# Antibody contacts on the sheet of a SnoaL-like protein

The site on this bacterial SnoaL-like domain-containing protein posed a mixed chemical problem. Its strands and loops placed nonpolar side chains beside charged ones, so an antibody had to cover greasy surface while accommodating groups that are costly to strip of water.

Target sequence: MMNTTTLDRYFDLFDASRTDEKAFDDLISLFSDEITFVLNGQEQHGIDAWKQFVRMVFTANQDIKHMYAGWVPSETGDTMETRWAVCGKSADGSVFTQDGTDIARLNADGKIVYLANVPDDTAMFNQYND

Starting antibody Fv: VH: QVQLQESGPGLVKPSETLSLTCTVSGFSISGDNWHWVRQAPGKGLEWLGVIFYLAITNYNTPFTSRLTISVDTSKNQFSLKLSSVTAADTAVYYCAREEAGYFDHWGQGTLVTVSS VL: EIVLTQSPDFQSVTPKEKVTITCRASQSVRMYLHWYQQKPDQSPKLLIKHATTLESGIPSRFSGSGSGTDFTLTINSLEAEDAATYYCQQSYKTVMTFGQGTKLEIK

Predicted complex (target, then binder):
């Protein structure tokens, strides 16, 4: 049975990493050096690629905040999943929302070895207010 | 300790706007998701809507044309306005804090009666 | 909209008995289903989160089970103070919904 303590820190540390180098170091410490991560169906490998991606997100956005519904076991296999929503402010100042599902696997040491980001359509949070 | 307290008029006339405020203490309002839930007398709980970070809102479908949820971070408060009320809007109104999808803190609730 | 249907609507129960309450979702909510207790003139109180996790401070006679569409709240030796109305709530979608409630009364 997977320990979710590592995963429960992920989104807060991700968001804090934009302005706090200790938070960035703490975020990176959650991951195996040989992390496999998936963005829009494209696999990437290794902690250095992950660091580069995180820094790129913060170049594109002035502010972001993730909310998540809680890490629960996936229906099959040894992965955990969560629904998430992100709201933020792009570099040009426009406000946006996006939502989706993350799927993760930990190794025996409690490090993240696999992380898939699967966004939904972006209309979910904005469809009922302006 | 996080505490939530609803305040506002207990009596509202039909066709007017119901207005309530939730005061949050022991926690900063800007970091969480804040909800309104109501309960008509003798009935079940009905989710109304939520306000998120950057004042983004989402409302239950029947209320999208009448409901406004807003936040005042300087007062650590969030508010509800429901326009064009009828007797069907008579209920106890609760504010609530969300943690990971569930409501771990609730206000005491305030009864609002819609009556001429 | 995800509709949650509880069963039964009402049950008269005897202390020390095992009681089960069910909640059925109109579509899968995975494990994003929570249970609340509400006593007369009180705010709802969280009992179970994410289908199976007992909230801190809740007596161990309460338990939750299920995933997907079918969920159960169990009280494994009813006590008199458990007379209340019980609600399920889903958070799989951001438009949240509650079940209609199940009222338990002591016989």
């Amino acid at each position: 049975m997977m320990n979710t303590t590592t995963l429960d820190r992920y989104f807060d540390l991700f968001d804090a990493s934009r302005t706090d180098e200790k938070a960035f170091d703490d975020l990176i410490s959650l991951f195996s050096d040989e992390i496999t991560f998936v963005l829009n169906g494209q696999e990437q490998h290794g902690i250095d690629a992950w660091k580069q991606f995180v820094r790129m997100v913060f170049t594109a956005n002035q502010d972001i905040k993730h909310m998540y519904a809680g890490w629960v076991p996936s229906e099959t296999g040894d992965t955990m999943e969560t629904r998430w929503a992100v709201c933020g402010k792009s570099a040009d100042g426009s406000v946006f929302t996006q939502d989706g599902t993350d799927i993760a696997r930990l190794n025996a040491d409690g490090k993240i070895v696999y992380l898939a980001n699967v966004p939904d359509d972006t209309a979910m949070f904005n469809q009922y207010n302006d | 300790q996080v505490q939530l307290q609803e305040s506002g008029p207990g009596l509202v006339k039909p066709s007017e706007t119901l207005s309530l405020t939730c005061t949050v203490s022991g926690f900063s309002i800007s970091g969480d998701n804040w909800h309104w839930v109501r309960q008509a007398p003798g009935k079940g709980l009905e989710w109304l809507g939520v306000i998120f970070y950057l004042a983004i809102t989402n409302y239950n479908t029947p209320f999208t044309s009448r409901l406004t949820i807003s936040v005042d971070t300087s007062k650590n408060q969030f508010s509800l306005k429901l326009s064009s009320v009828t007797a069907a809007d008579t209920a106890v109104y609760y504010c609530a804090r969300e943690e990971a999808g569930y409501f771990d803190h609730w206000g005491q609730g305030t009864l609002v009666t819609v009556s001429s | 909209e995800i509709v949650l249907t509880q069963s039964p609507d009402f049950q008269s129960v005897t202390p020390k008995e095992k009681v089960t309450i069910t909640c059925r979702a109109s579509q899968s909510v995975r494990m994003y289903l929570h249970w609340y207790q509400q006593k007369p003139d009180q705010s709802p109180k969280l009992l179970i989160k994410h289908a199976t996790t007992l909230e801190s401070g809740i007596p161990s006679r309460f338990s939750g089970s299920g995933s997907g569409t079918d969920f159960t709240l169990t009280i494994n030796s009813l006590e008199a103070e458990d007379a209340a109305t019980y609600y399920c709530q889903q958070s799989y979608k951001t438009v949240m919904t509650f079940g209609q409630g199940t009222k338990l009364e002591i016989k």

Numbering runs sequentially along each chain and follows no antibody scheme. All structures and substitution effects were computed, and none was measured in the laboratory.

## Light-chain CDR1 and heavy-chain CDR2

In round 1, light-chain p.Tyr32Leu made predicted affinity fall sharply. The tyrosine had rested against target Ala69, Gly70, Val72 and Arg83 and hydrogen-bonded to the backbone of Gly70, Glu81 and Arg83. The leucine variant could not be placed reliably, leaving its contacts unknown. Losing both the ring and the hydroxyl probably removed an anchor, and the starting design remained the current lead.

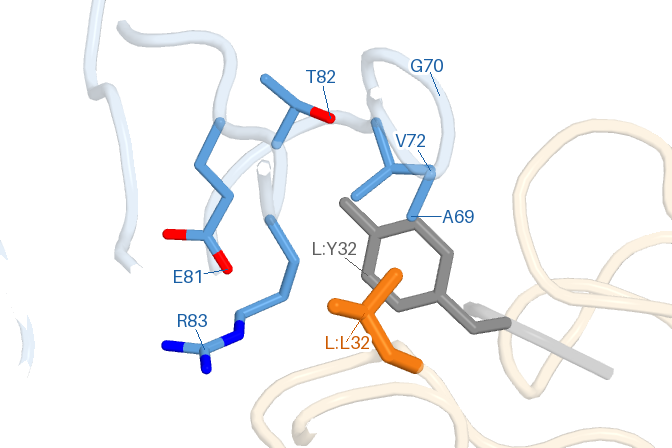
Light-chain p.Tyr32Leu is shown with the old side chain in gray, the new one in orange, and target residues including Gly70, Val72 and Arg83 in blue. The close-ups each come from a single predicted structure, whose polar contacts are dashed; the text counts only contacts that most of the models share.

Heavy-chain p.Tyr53Val, in round 2, gave a much poorer predicted binder and was dropped. Tyrosine had hydrogen-bonded to target Asp63 while lying against Asp63, Lys65 and Cys87. No dependable arrangement of the complex emerged with valine, which presumably lacked both the reach and the polar tip to serve this patch.

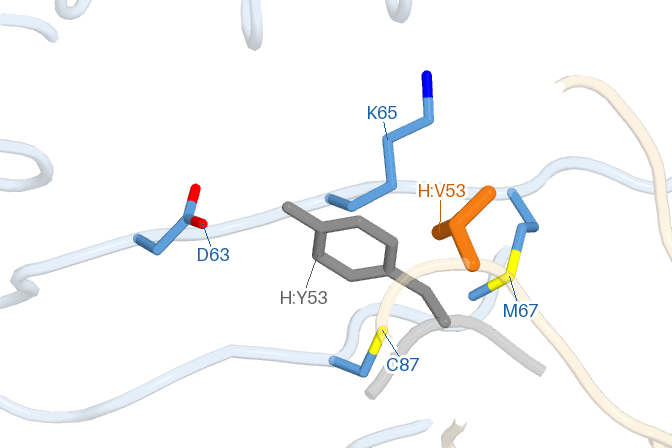
Heavy-chain p.Tyr53Val appears with target Asp63, Lys65, Met67 and Cys87.

Round 3 introduced light-chain p.Arg30Gly, and predicted affinity was far lower. Arginine had formed salt bridges with target Glu75 and Glu81, whereas the glycine variant yielded no trustworthy model of the complex. Removing the side chain probably left those acids without a partner and may also have loosened the loop. Arginine stayed.

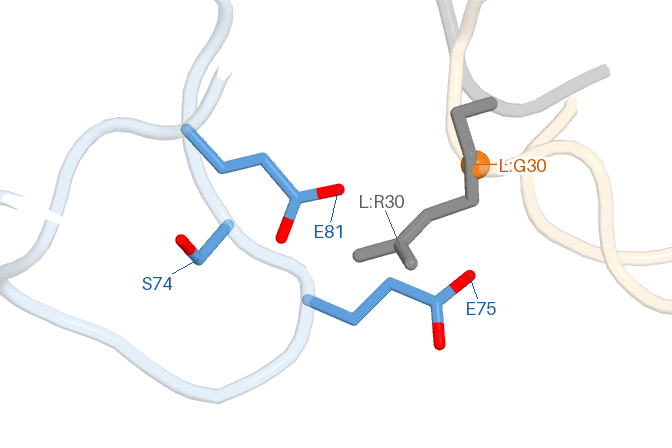
Light-chain p.Arg30Gly is drawn beside target Ser74, Glu75 and Glu81.

With heavy-chain p.Ile56Val in round 4, predicted affinity increased, and the variant became the current lead. Isoleucine had touched target Cys87, Val95 and Thr97; valine kept Cys87 and Thr97 but no longer reached Val95. The smaller branched side chain may have fitted the sheet more comfortably, although the contacts alone did not explain the gain.

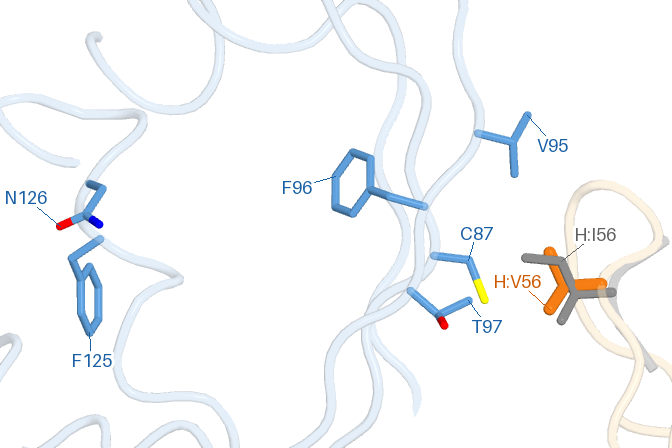
Heavy-chain p.Ile56Val is shown among target residues including Cys87, Val95 and Thr97.

## Light-chain CDR3 and CDR1

Light-chain p.Tyr92Glu lowered predicted affinity in round 5 and was not kept. Tyrosine had leaned on target Arg83, with a backbone hydrogen bond between the residues. Glutamate held no lasting target contact, despite a charge opposite to arginine's. The broad ring seemed more useful here than an acid.

The changes also spread. Light-chain Arg30 lost target Glu75, and light-chain Tyr32 lost its bond to the target Glu81 backbone. New packing of that tyrosine against target Gly70, and of heavy-chain Leu54 against target Val95, apparently did not compensate.

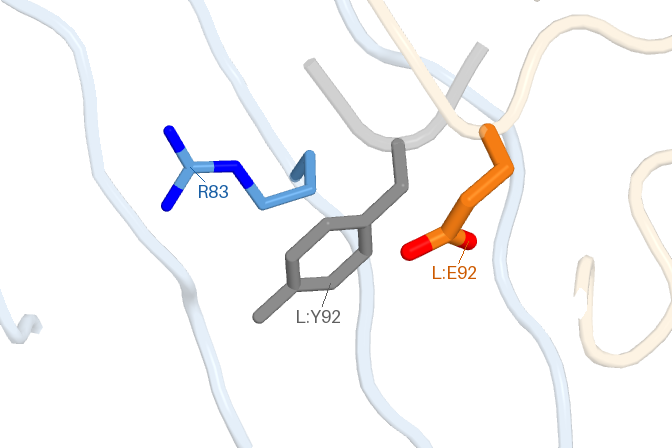
Light-chain p.Tyr92Glu appears next to target Arg83.

Round 6, light-chain p.Thr94Gln, left predicted affinity essentially unchanged. Threonine had only grazed target Asp99, while glutamine lay against it and formed a hydrogen bond. That bond may merely have replaced bonds to water, and the current lead retained threonine.

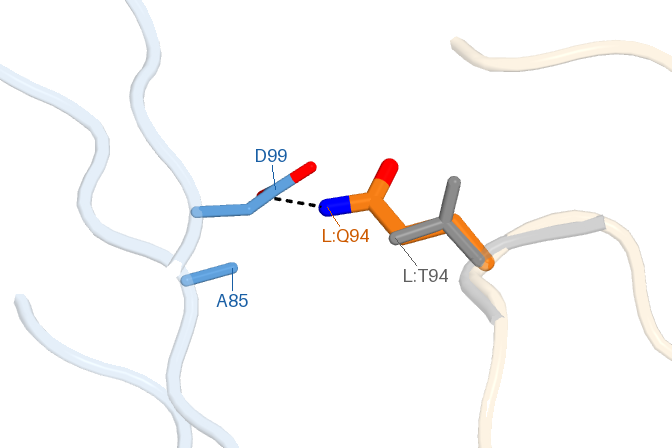
Light-chain p.Thr94Gln is drawn with target Ala85 and Asp99.

After light-chain p.Arg30Asn in round 7, predicted affinity decreased. Asparagine hydrogen-bonded to target Glu81 but gave up arginine's salt bridges to Glu75 and Glu81. A salt bridge appeared elsewhere, between light-chain Lys93 and target Asp120. Together with the glycine result, this suggested that a neutral polar group only partly replaced a long, positive side chain, and arginine was kept.

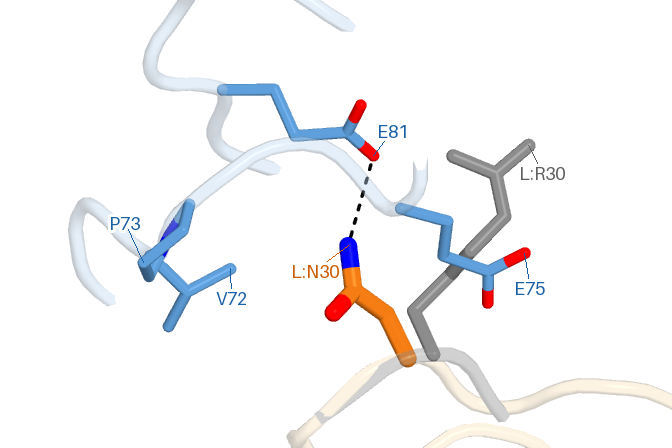
Light-chain p.Arg30Asn is shown near target Val72, Pro73, Glu75 and Glu81.

## Heavy-chain CDR3

In round 8, heavy-chain p.Ala100Lys produced a better predicted binder, which became the current lead. Alanine had scarcely reached target Tyr68, Ala69 and Gly70. Lysine lay along Tyr68 and Gly70, hydrogen-bonded to Tyr68 and formed a salt bridge with Asp8 on a target helix. Its length and charge plausibly outweighed the loss of contact between heavy-chain Asn33 and target Met67.

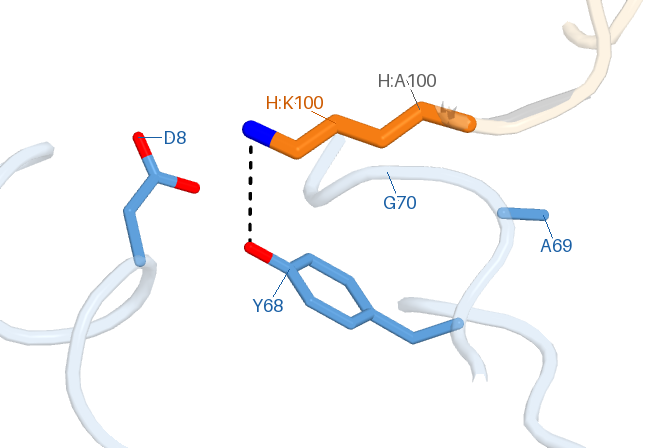
Heavy-chain p.Ala100Lys appears with target Asp8, Tyr68, Ala69 and Gly70.

Round 9 made heavy-chain p.Lys100Val, and predicted affinity fell. Valine still touched target Tyr68 and Gly70, and heavy-chain Asn33 regained target Met67, but the salt bridge and hydrogen bond were gone. This pointed to the charged tip, more than packing alone, as lysine's advantage. Lysine was carried forward.

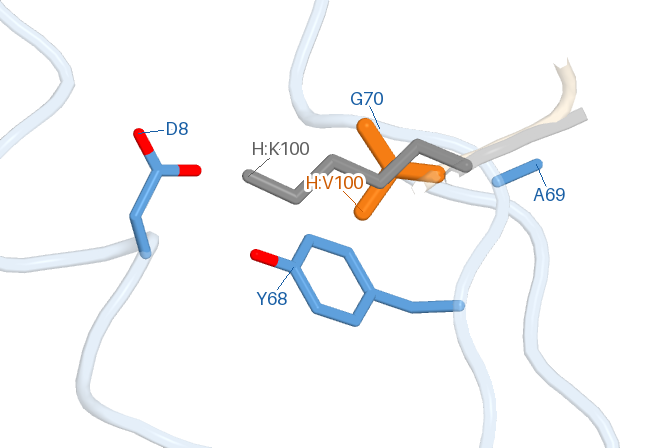
Heavy-chain p.Lys100Val is drawn beside target Asp8, Tyr68, Ala69 and Gly70.

## Around target Asp99, Met67 and Val72

Light-chain p.Thr94Ser, in round 10, made no appreciable difference to predicted affinity. Threonine's glancing contact with target Asp99 gave way to no persistent contact at all. As with glutamine, the position appeared to contribute little, and threonine remained.

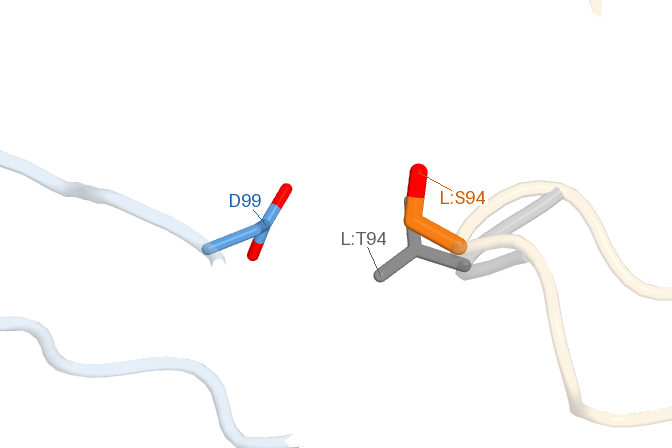
Light-chain p.Thr94Ser is shown with target Asp99.

With heavy-chain p.Phe52Tyr in round 11, predicted affinity held about level. Either ring sat against target Met67 and Cys87. The added hydroxyl found no hydrogen-bond partner on the target and seemed to offer nothing to this nonpolar patch, so the substitution was not adopted.

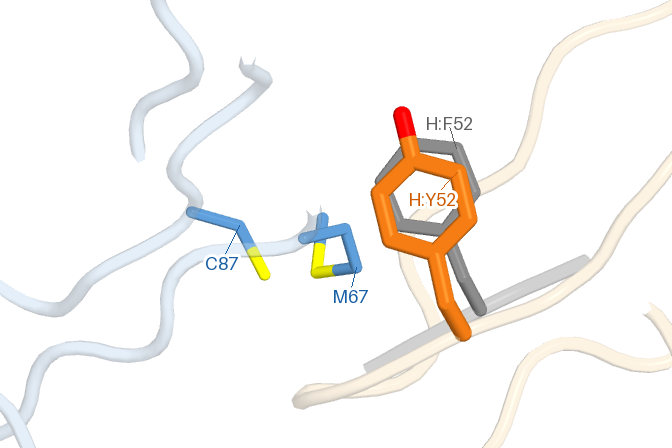
Heavy-chain p.Phe52Tyr appears beside target Met67 and Cys87.

Round 12 brought heavy-chain p.Asn58Lys, and predicted affinity rose. Asparagine at this CDR2 position had made no sustained target contact, whereas lysine formed a salt bridge with target Asp99. Added reach and a complementary charge were the likely reasons, and the substitution joined the current lead.

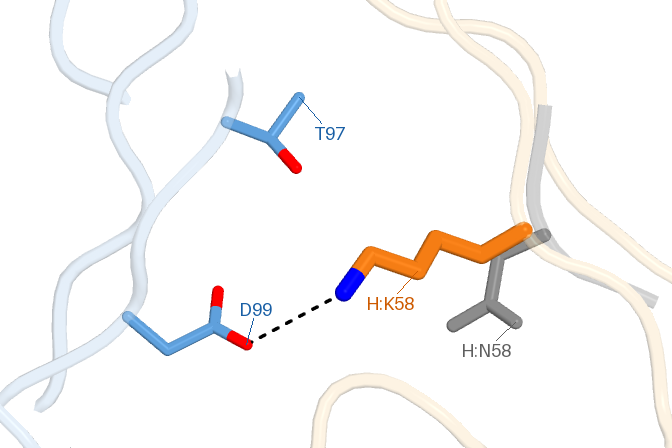
Heavy-chain p.Asn58Lys is drawn with target Thr97 and Asp99.

Heavy-chain p.Gly31Gln, in CDR1, left predicted affinity much the same in round 13. Like glycine, glutamine only brushed target Lys65, while heavy-chain Leu54 lost touch with target Val95. The longer side chain evidently found no useful partner, and glycine stayed.

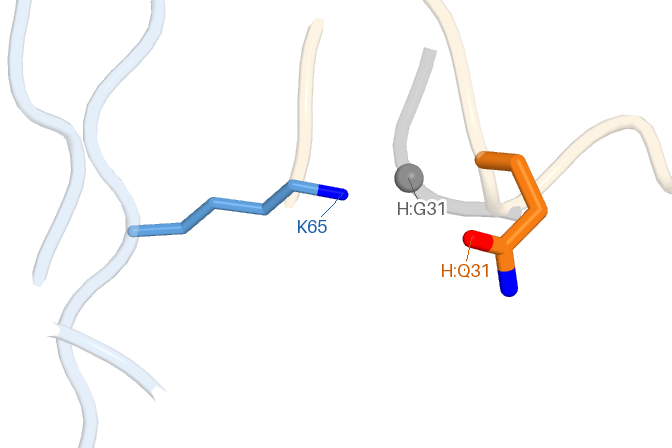
Heavy-chain p.Gly31Gln is shown near target Lys65.

Round 14 combined heavy-chain p.Phe52Leu with light-chain p.Met31Leu; the pair was expected to enhance affinity, and both were kept. Heavy-chain Leu52 retained phenylalanine's contact with target Cys87 but not Met67. Light-chain Leu31 touched target Val72, as methionine had. Leucine suited both nonpolar neighborhoods chemically, but the contacts did not explain the improvement, and neither substitution could be credited alone.

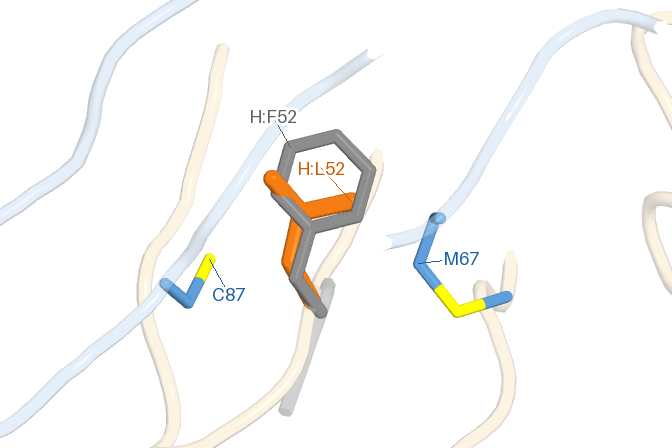
Heavy-chain p.Phe52Leu appears with target Met67 and Cys87.

## The interface as a whole

The best design came from round 14 and had far higher predicted affinity than the start. It carried heavy-chain p.Phe52Leu, p.Ile56Val, p.Asn58Lys and p.Ala100Lys, plus light-chain p.Met31Leu.

Final sequence: VH: QVQLQESGPGLVKPSETLSLTCTVSGFSISGDNWHWVRQAPGKGLEWLGVILYLAVTKYNTPFTSRLTISVDTSKNQFSLKLSSVTAADTAVYYCAREEKGYFDHWGQGTLVTVSS VL: EIVLTQSPDFQSVTPKEKVTITCRASQSVRLYLHWYQQKPDQSPKLLIKHATTLESGIPSRFSGSGSGTDFTLTINSLEAEDAATYYCQQSYKTVMTFGQGTKLEIK

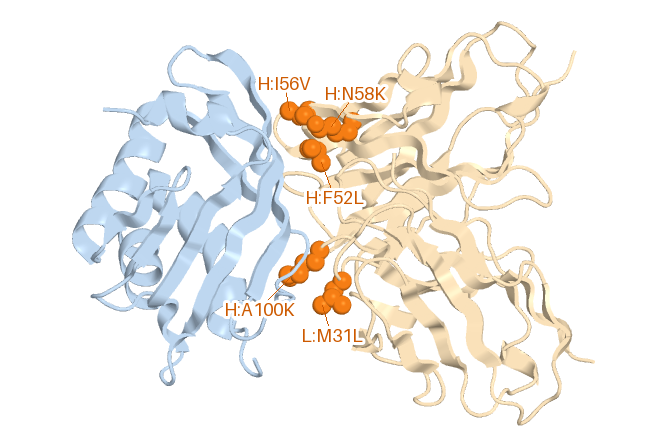
The whole final complex shows the target in pale blue and the antibody in pale orange, with side chains that differ from the start as orange spheres.

This interface was modelled with confidence, but some earlier contacts did not persist. Neither introduced lysine retained its salt bridge, although heavy-chain Lys100 still lay against target Tyr68 and Gly70. Light-chain Arg30 bridged only to target Glu81. Explanations resting on particular charge pairs therefore remained tentative.

Overall, the predictions favored tyrosines at light-chain 32 and heavy-chain 53, where packing came with hydrogen bonding, and at light-chain 92, against target Arg83. They favored long, positive side chains near the target's acids: arginine at light-chain 30 and lysine at heavy-chain 58 and 100. On the nonpolar patches they preferred valine at heavy-chain 56 and, tested only together, leucines at heavy-chain 52 and light-chain 31. Light-chain 94 and heavy-chain 31 were indifferent to the substitutions tried. The predictions argued against trading the anchoring tyrosines for smaller aliphatic residues, placing an acid at light-chain 92, or putting short, neutral residues at light-chain 30 or heavy-chain 100.